# Mutational analysis of a minibinder against an XRE family transcriptional regulator

## The starting design

The starting design was an 85-residue helical minibinder, modelled in complex with an XRE family transcriptional regulator from the Terrabacteria group.

Target sequence: MQFDRNDENYVYGFIGKNVRKYRKAKGLTQAKLAEKANYSKQFISNIENNVHQTFSIGTLWRLSLILEVDMYKLCIEEKKEDEYEEMY

Starting binder sequence: SAQEEANRLVRSYRAEVQRIGGGHFLEAGRTILAMFRATLRKARRLPRGERGELEANLRTARRVLRVLREQRARRLREGRITPNQ

All structures and outcomes described here came from computational prediction of the complex and its interface, and none was measured.

The binder met the target with its second and third helices. On helix 2, H24, F25 and A28 gathered around target Y72, while E27 lay against target I76. Further along, T31, I32 and M35 covered a largely hydrophobic surface that included target V11, I15, I57 and C75, and R41 formed a salt bridge with target E8. On helix 3, T60, V64, V67 and L68 ran across target I57, W61, M71 and Y72, and R74 and R75 paired with target D70.

Each trial mutated the best design so far, called the baseline, and was compared with it. Residues belong to the binder unless marked as the target's.

## Trial 1: L68D

Given L68D, the variant was expected to fall far short of the baseline in binding the target. L68, on helix 3, had rested against target M71 and Y72, and with aspartate there the complex could not be modelled reliably. A short, charged side chain probably lost this hydrophobic packing and was costly to shield from water.

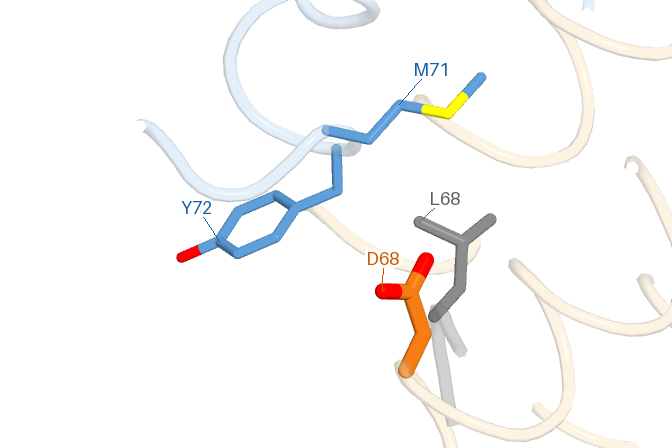
L68D beside target M71 and Y72, with the old side chain in gray, the new one in orange and target residues in blue. In every panel, a dashed line is a polar contact in that particular model; the text follows the consensus of the predictions, so the two can differ.

## Trial 2: M35Y

In simulations of the complex, the M35Y variant bound far less favorably than the baseline. M35 had reached from helix 2 into a pocket lined by target Y12, I15, F55, I57 and L60, whereas the tyrosine variant found no dependable placement. Methionine can bend to fit such a site, which may have had no room for a rigid ring with a polar tip.

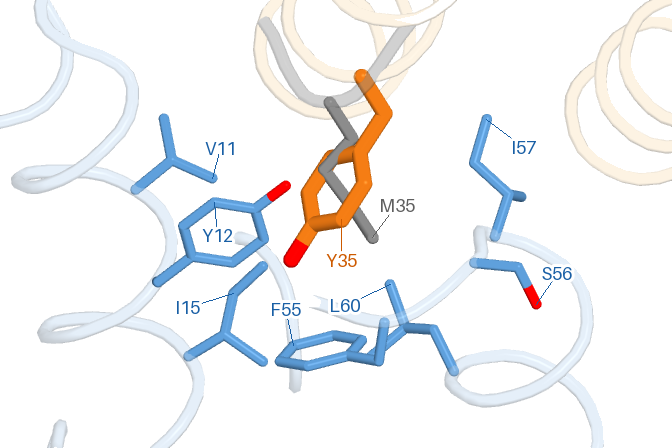
M35Y among target Y12, I15, F55, I57 and L60.

## Trial 3: T31W

For the T31W variant, binding was predicted to be much weaker than the baseline's. T31, on helix 2, had touched target V11, F14, I15 and C75 and made a hydrogen bond to the backbone of that cysteine. With tryptophan, the binder's position became uncertain. The mutation removed the hydroxyl and added considerable bulk, and either change could have disrupted so enclosed a site.

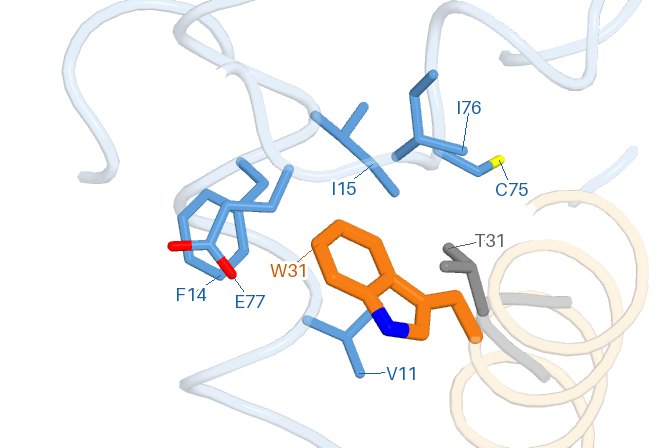
T31W with target V11, F14, I15 and C75.

## Trial 4: V64A

With V64A, the variant was expected to roughly equal the baseline in binding, and the mutation was not kept. V64, on helix 3, had contacted target I57, W61 and M71. Alanine still reached target W61 and M71, which suggested that the lost contact with target I57 contributed little.

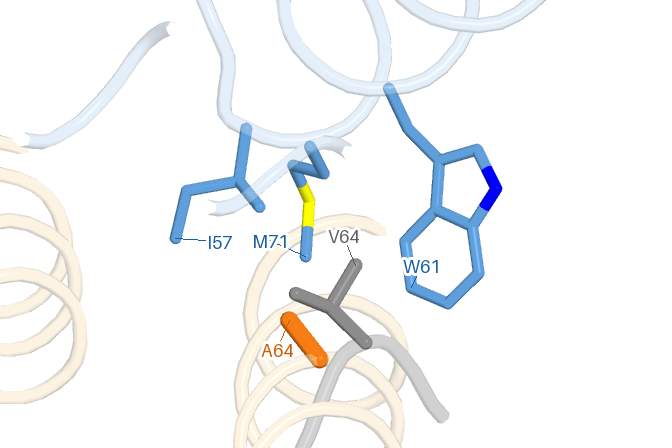
V64A facing target I57, W61 and M71.

## Trial 5: A28G

In the modelled complex, the A28G variant bound much less favorably than the baseline. The methyl group of A28, on helix 2, had sat against target Y72, and without it no trustworthy arrangement emerged. Glycine both removes that packing and tends to loosen a helix, and the two effects could not be separated.

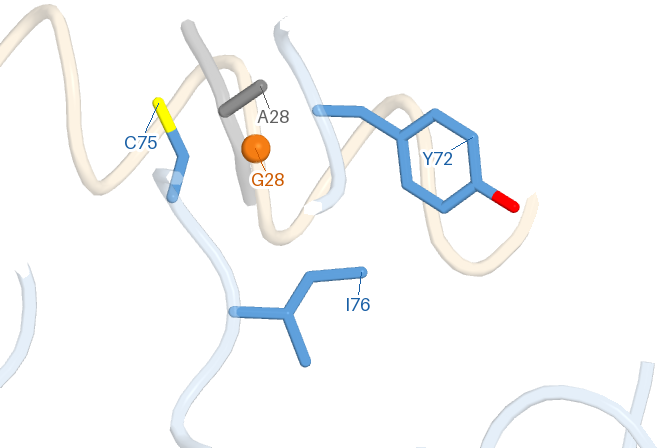
A28G near target Y72, C75 and I76.

## Trial 6: Q85S

For Q85S, predicted binding was on par with the baseline's, so glutamine stayed. Neither side chain made a lasting contact with the target from this position at the end of the C-terminal loop. Elsewhere, V64 lost its contact with target W61 at no apparent cost.

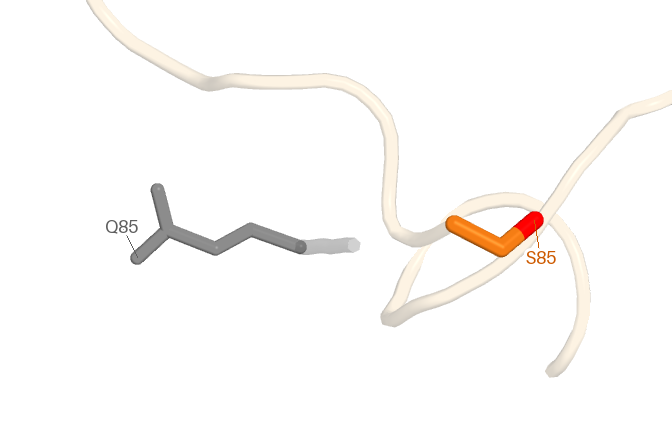
Q85S, with the old binder laid onto the new pose and no target residue close enough to draw.

## Trial 7: E16M

Given E16M, the variant was expected to surpass the baseline in binding the target, and it became the new baseline. Position 16 lay on helix 1, where neither glutamate nor methionine consistently touched the target. The interface changed along helix 3 instead: N57 gained packing against target S56 and a hydrogen bond to the backbone of target I57. Meanwhile, V64 parted from target I57, V67 from target W61, and L68 from target M71.

The benefit therefore appeared indirect. Replacing a charge with a nonpolar side chain may have altered how the binder's helices settled together, although the contacts did not establish this.

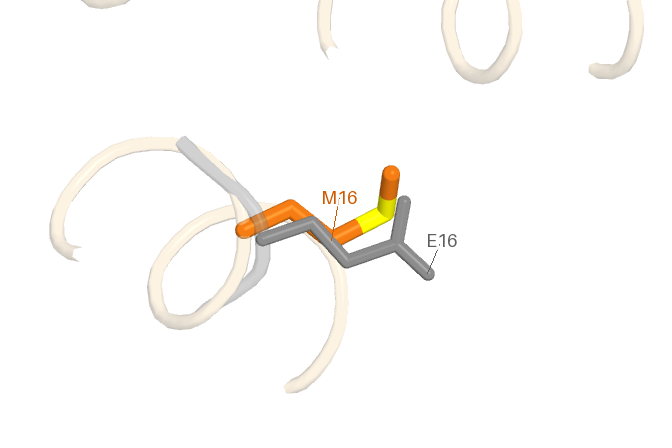
E16M, with no target residue near enough to be shown.

## Trial 8: R41K

In simulations, the R41K variant bound about as favorably as the baseline, which now carried E16M, and arginine was retained. At this helix 2 position, lysine reproduced both the packing and the salt bridge with target E8. Either long, positively charged side chain seemed to serve.

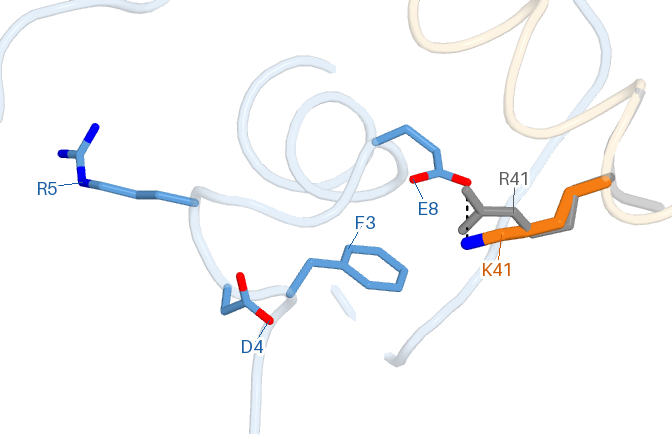
R41K with target F3, D4, R5 and E8.

## Trial 9: V64L

For the V64L variant, binding was expected to be similar to the baseline's, and the baseline stood. Leucine kept valine's contacts with target W61 and M71. Nearby, R63 met target W61 and L68 regained target M71, while I32 lost target I57 and N57 lost target S56. Together with V64A, this pointed to a position that tolerated aliphatic side chains of different sizes.

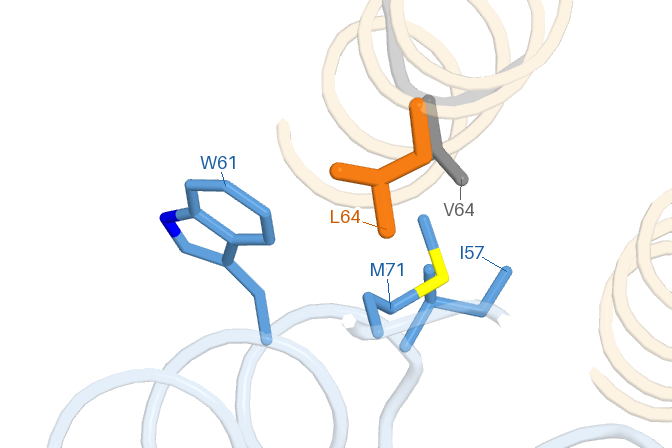
V64L beside target I57, W61 and M71.

## Trial 10: A28L

With A28L, the variant was expected to fall well short of the baseline in binding. Alanine had fitted against target Y72, but the leucine variant could not be placed with confidence. Since glycine had also fared badly, the site seemed to need a small, helix-favoring residue, with leucine probably too large for the gap between the chains.

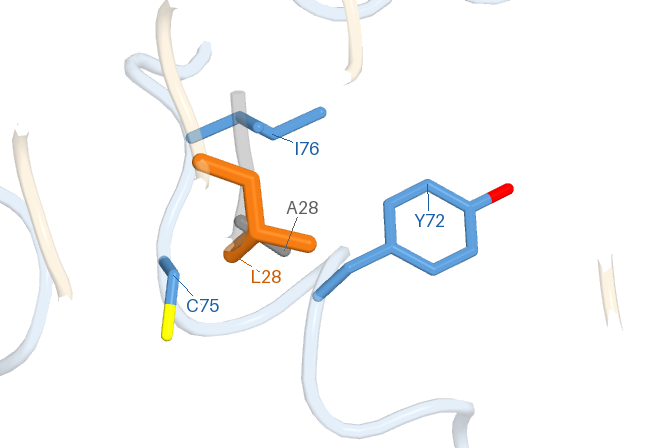
A28L with target Y72, C75 and I76.

## Trial 11: A61L

In simulations of the complex, the A61L variant bound far less favorably than the baseline. A61, on helix 3, had only grazed target I57. Leucine packed against that residue, but the binder shifted, bringing helix 1 residues L9 and S12 onto target W61 and M16 onto target M71. On helix 2, F25 lost target Y72, I32 lost target I57 and M35 lost target F55. The added bulk appeared to lever the binder away from a better fit.

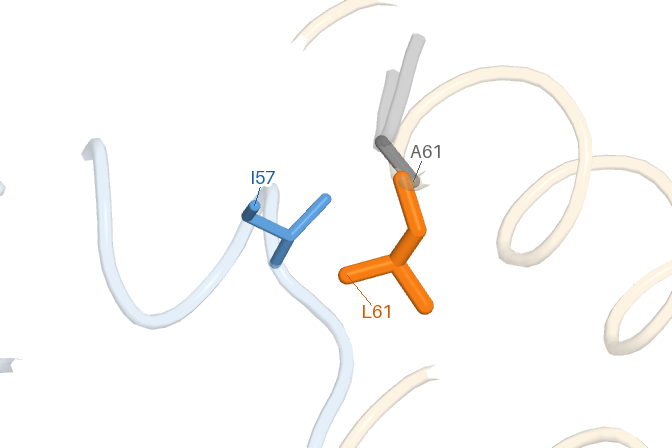
A61L next to target I57.

## Trial 12: T31W

For T31W, now combined with E16M, predicted binding was again much weaker than the baseline's. Threonine's packing against target V11, F14, I15 and C75, and its backbone hydrogen bond, gave way to a poorly defined complex. The repeat supported a local mismatch that the helix 1 mutation did not relieve.

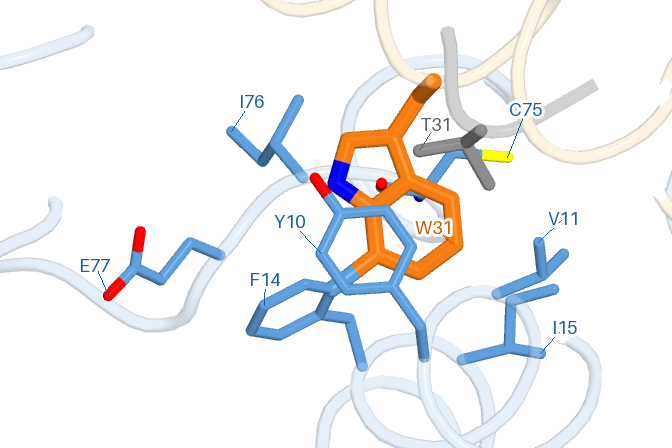
T31W among target Y10, V11, F14, I15 and C75.

## Trial 13: N57D

Given N57D, the variant was expected to outdo the baseline in binding, and the mutation was carried forward alongside E16M. On helix 3, N57 had touched target S56 and hydrogen-bonded to the backbone of target I57. Aspartate preserved these interactions, adding packing against target I57 and a hydrogen bond to the backbone of target G58, although T60 lost its contact with target I57.

Target I57 and G58 lay at the start of a helix, where backbone NH groups lack their usual helical partners. A carboxylate can accept hydrogen bonds from these groups and complement the partial positive charge of the helix end, which plausibly explained the gain.

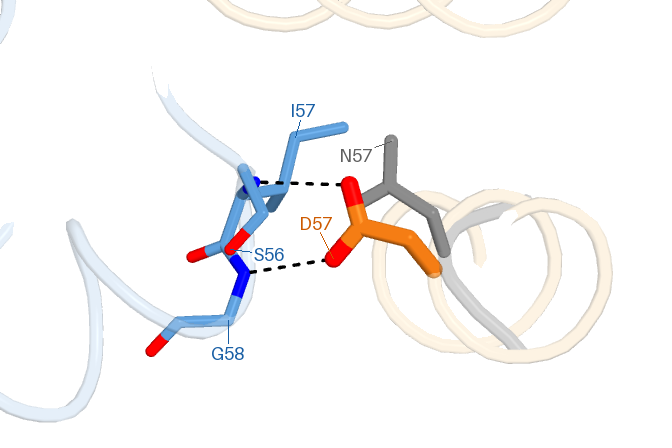
Binder mutation N57D with target S56, I57 and G58.

## Trial 14: A61L

Modelled on the new baseline, the A61L variant bound less favorably, though the penalty was smaller than in trial 11. Leucine again turned a glancing contact with target I57 into packing, while I32 gained target C75 and T60 regained target I57. These added contacts did not explain the decline, but crowding would be consistent with both trials.

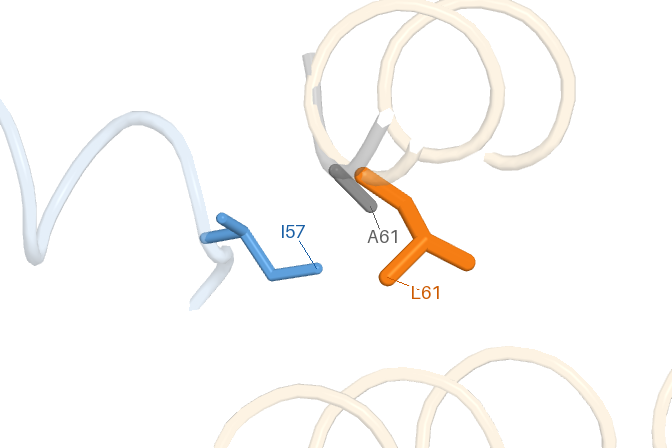
A61L alongside target I57.

## Trial 15: G22D

For the G22D variant, binding was expected to be weaker than the baseline's. Neither residue held a contact with the target from the loop before helix 2, so the interface offered no explanation. Glycine may have allowed a backbone turn that aspartate adopted less easily.

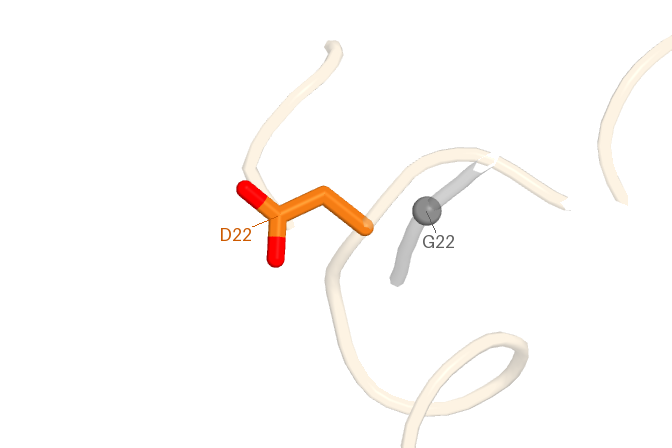
G22D, with no target residue within drawing range.

## Trial 16: M35F

Given M35F, the variant was expected to fall far below the baseline in binding. Phenylalanine kept methionine's contacts with target Y12, F55, I57 and L60 and also reached target V11 and I15, while T60 regained target I57. Touching more of the pocket thus did not mean fitting it better. Because phenylalanine lacks tyrosine's hydroxyl, the bulky, rigid ring was the likeliest problem common to both.

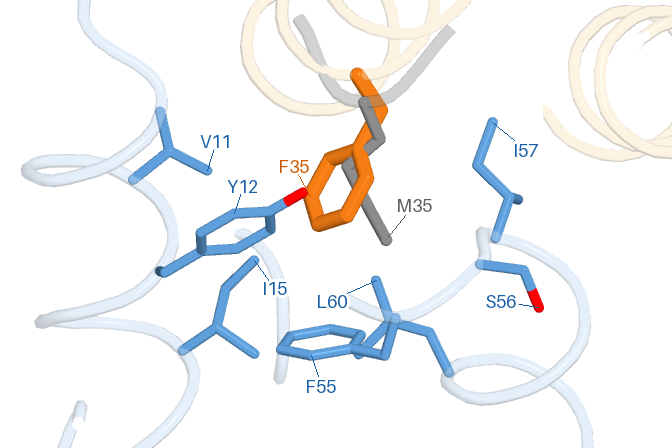
M35F among target V11, Y12, I15, F55, I57 and L60.

## Trial 17: E27F

In simulations, the E27F variant bound much less favorably than the baseline. E27, on helix 2, had lain against target I76 and hydrogen-bonded to the backbone of target E77, whereas the variant yielded no reliable binding arrangement. A phenyl ring cannot form such a bond, so the mutation may have removed a polar anchor.

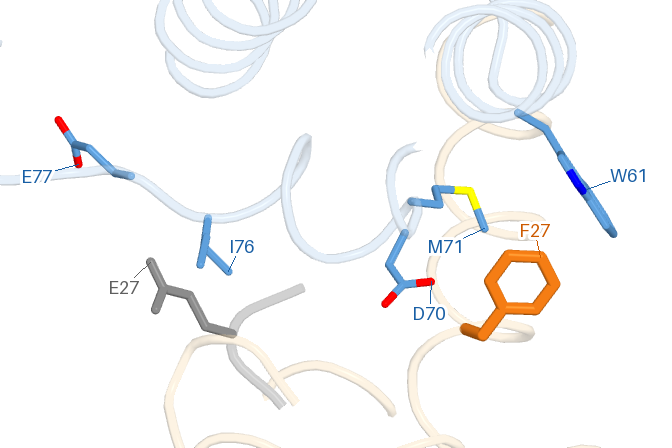
E27F, with the variant laid onto the earlier design's pose, and target W61, D70, M71, I76 and E77.

## Trial 18: Q71H

For the Q71H variant, binding was predicted to be far weaker than the baseline's. Q71, on helix 3, had only brushed target D70 and Y72, yet histidine left the binder's placement in doubt. Such light contacts did not account for so large an effect.

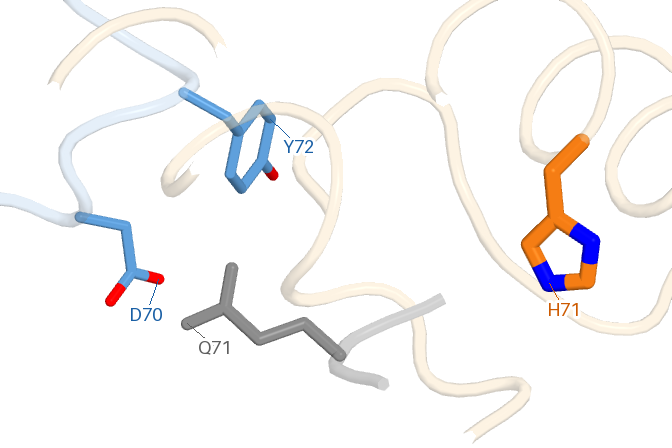
Q71H, with the variant laid onto the earlier design's pose, beside target D70 and Y72.

## The final design: E16M and N57D

The best design overall carried E16M and N57D. Its interface was modelled with confidence, and it was predicted to bind far better than the starting design.

Final binder sequence: SAQEEANRLVRSYRAMVQRIGGGHFLEAGRTILAMFRATLRKARRLPRGERGELEADLRTARRVLRVLREQRARRLREGRITPNQ

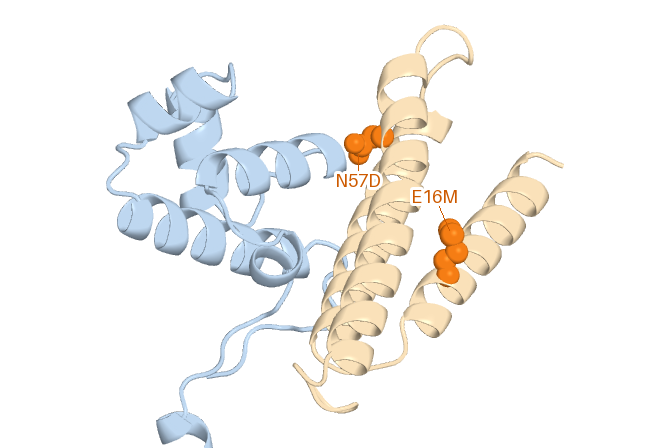
The whole final complex, with the target in pale blue, the binder in pale orange and the side chains that differ from the start as orange spheres.

## What the target wanted from a binder

The predictions favored a closely fitted helix 2. This meant alanine at 28 against target Y72, threonine at 31 bonded to the backbone of target C75, and a flexible methionine at 35 among target Y12, F55, I57 and L60. Polar contacts flanked this core, with E27 reaching the backbone of target E77 and either arginine or lysine at 41 pairing with target E8.

On helix 3, the predictions favored aspartate at 57 to cap the target helix beginning at I57, a small residue at 61, and leucine over aspartate at 68 beside target Y72. Position 64 accepted alanine, valine or leucine. For less clear reasons, they also preferred methionine at 16, glycine at 22 and glutamine at 71. H24, F25, I32, A34, K42 and R75 contacted the target in the final model, but their requirements went untested.

The changes to avoid, according to these models, were aromatic rings at 27, 31 and 35, added bulk at 28 and 61, glycine at 28 and negative charge at 68. No enlargement of a hydrophobic contact improved predicted binding, whereas matching a side chain to exposed target backbone did.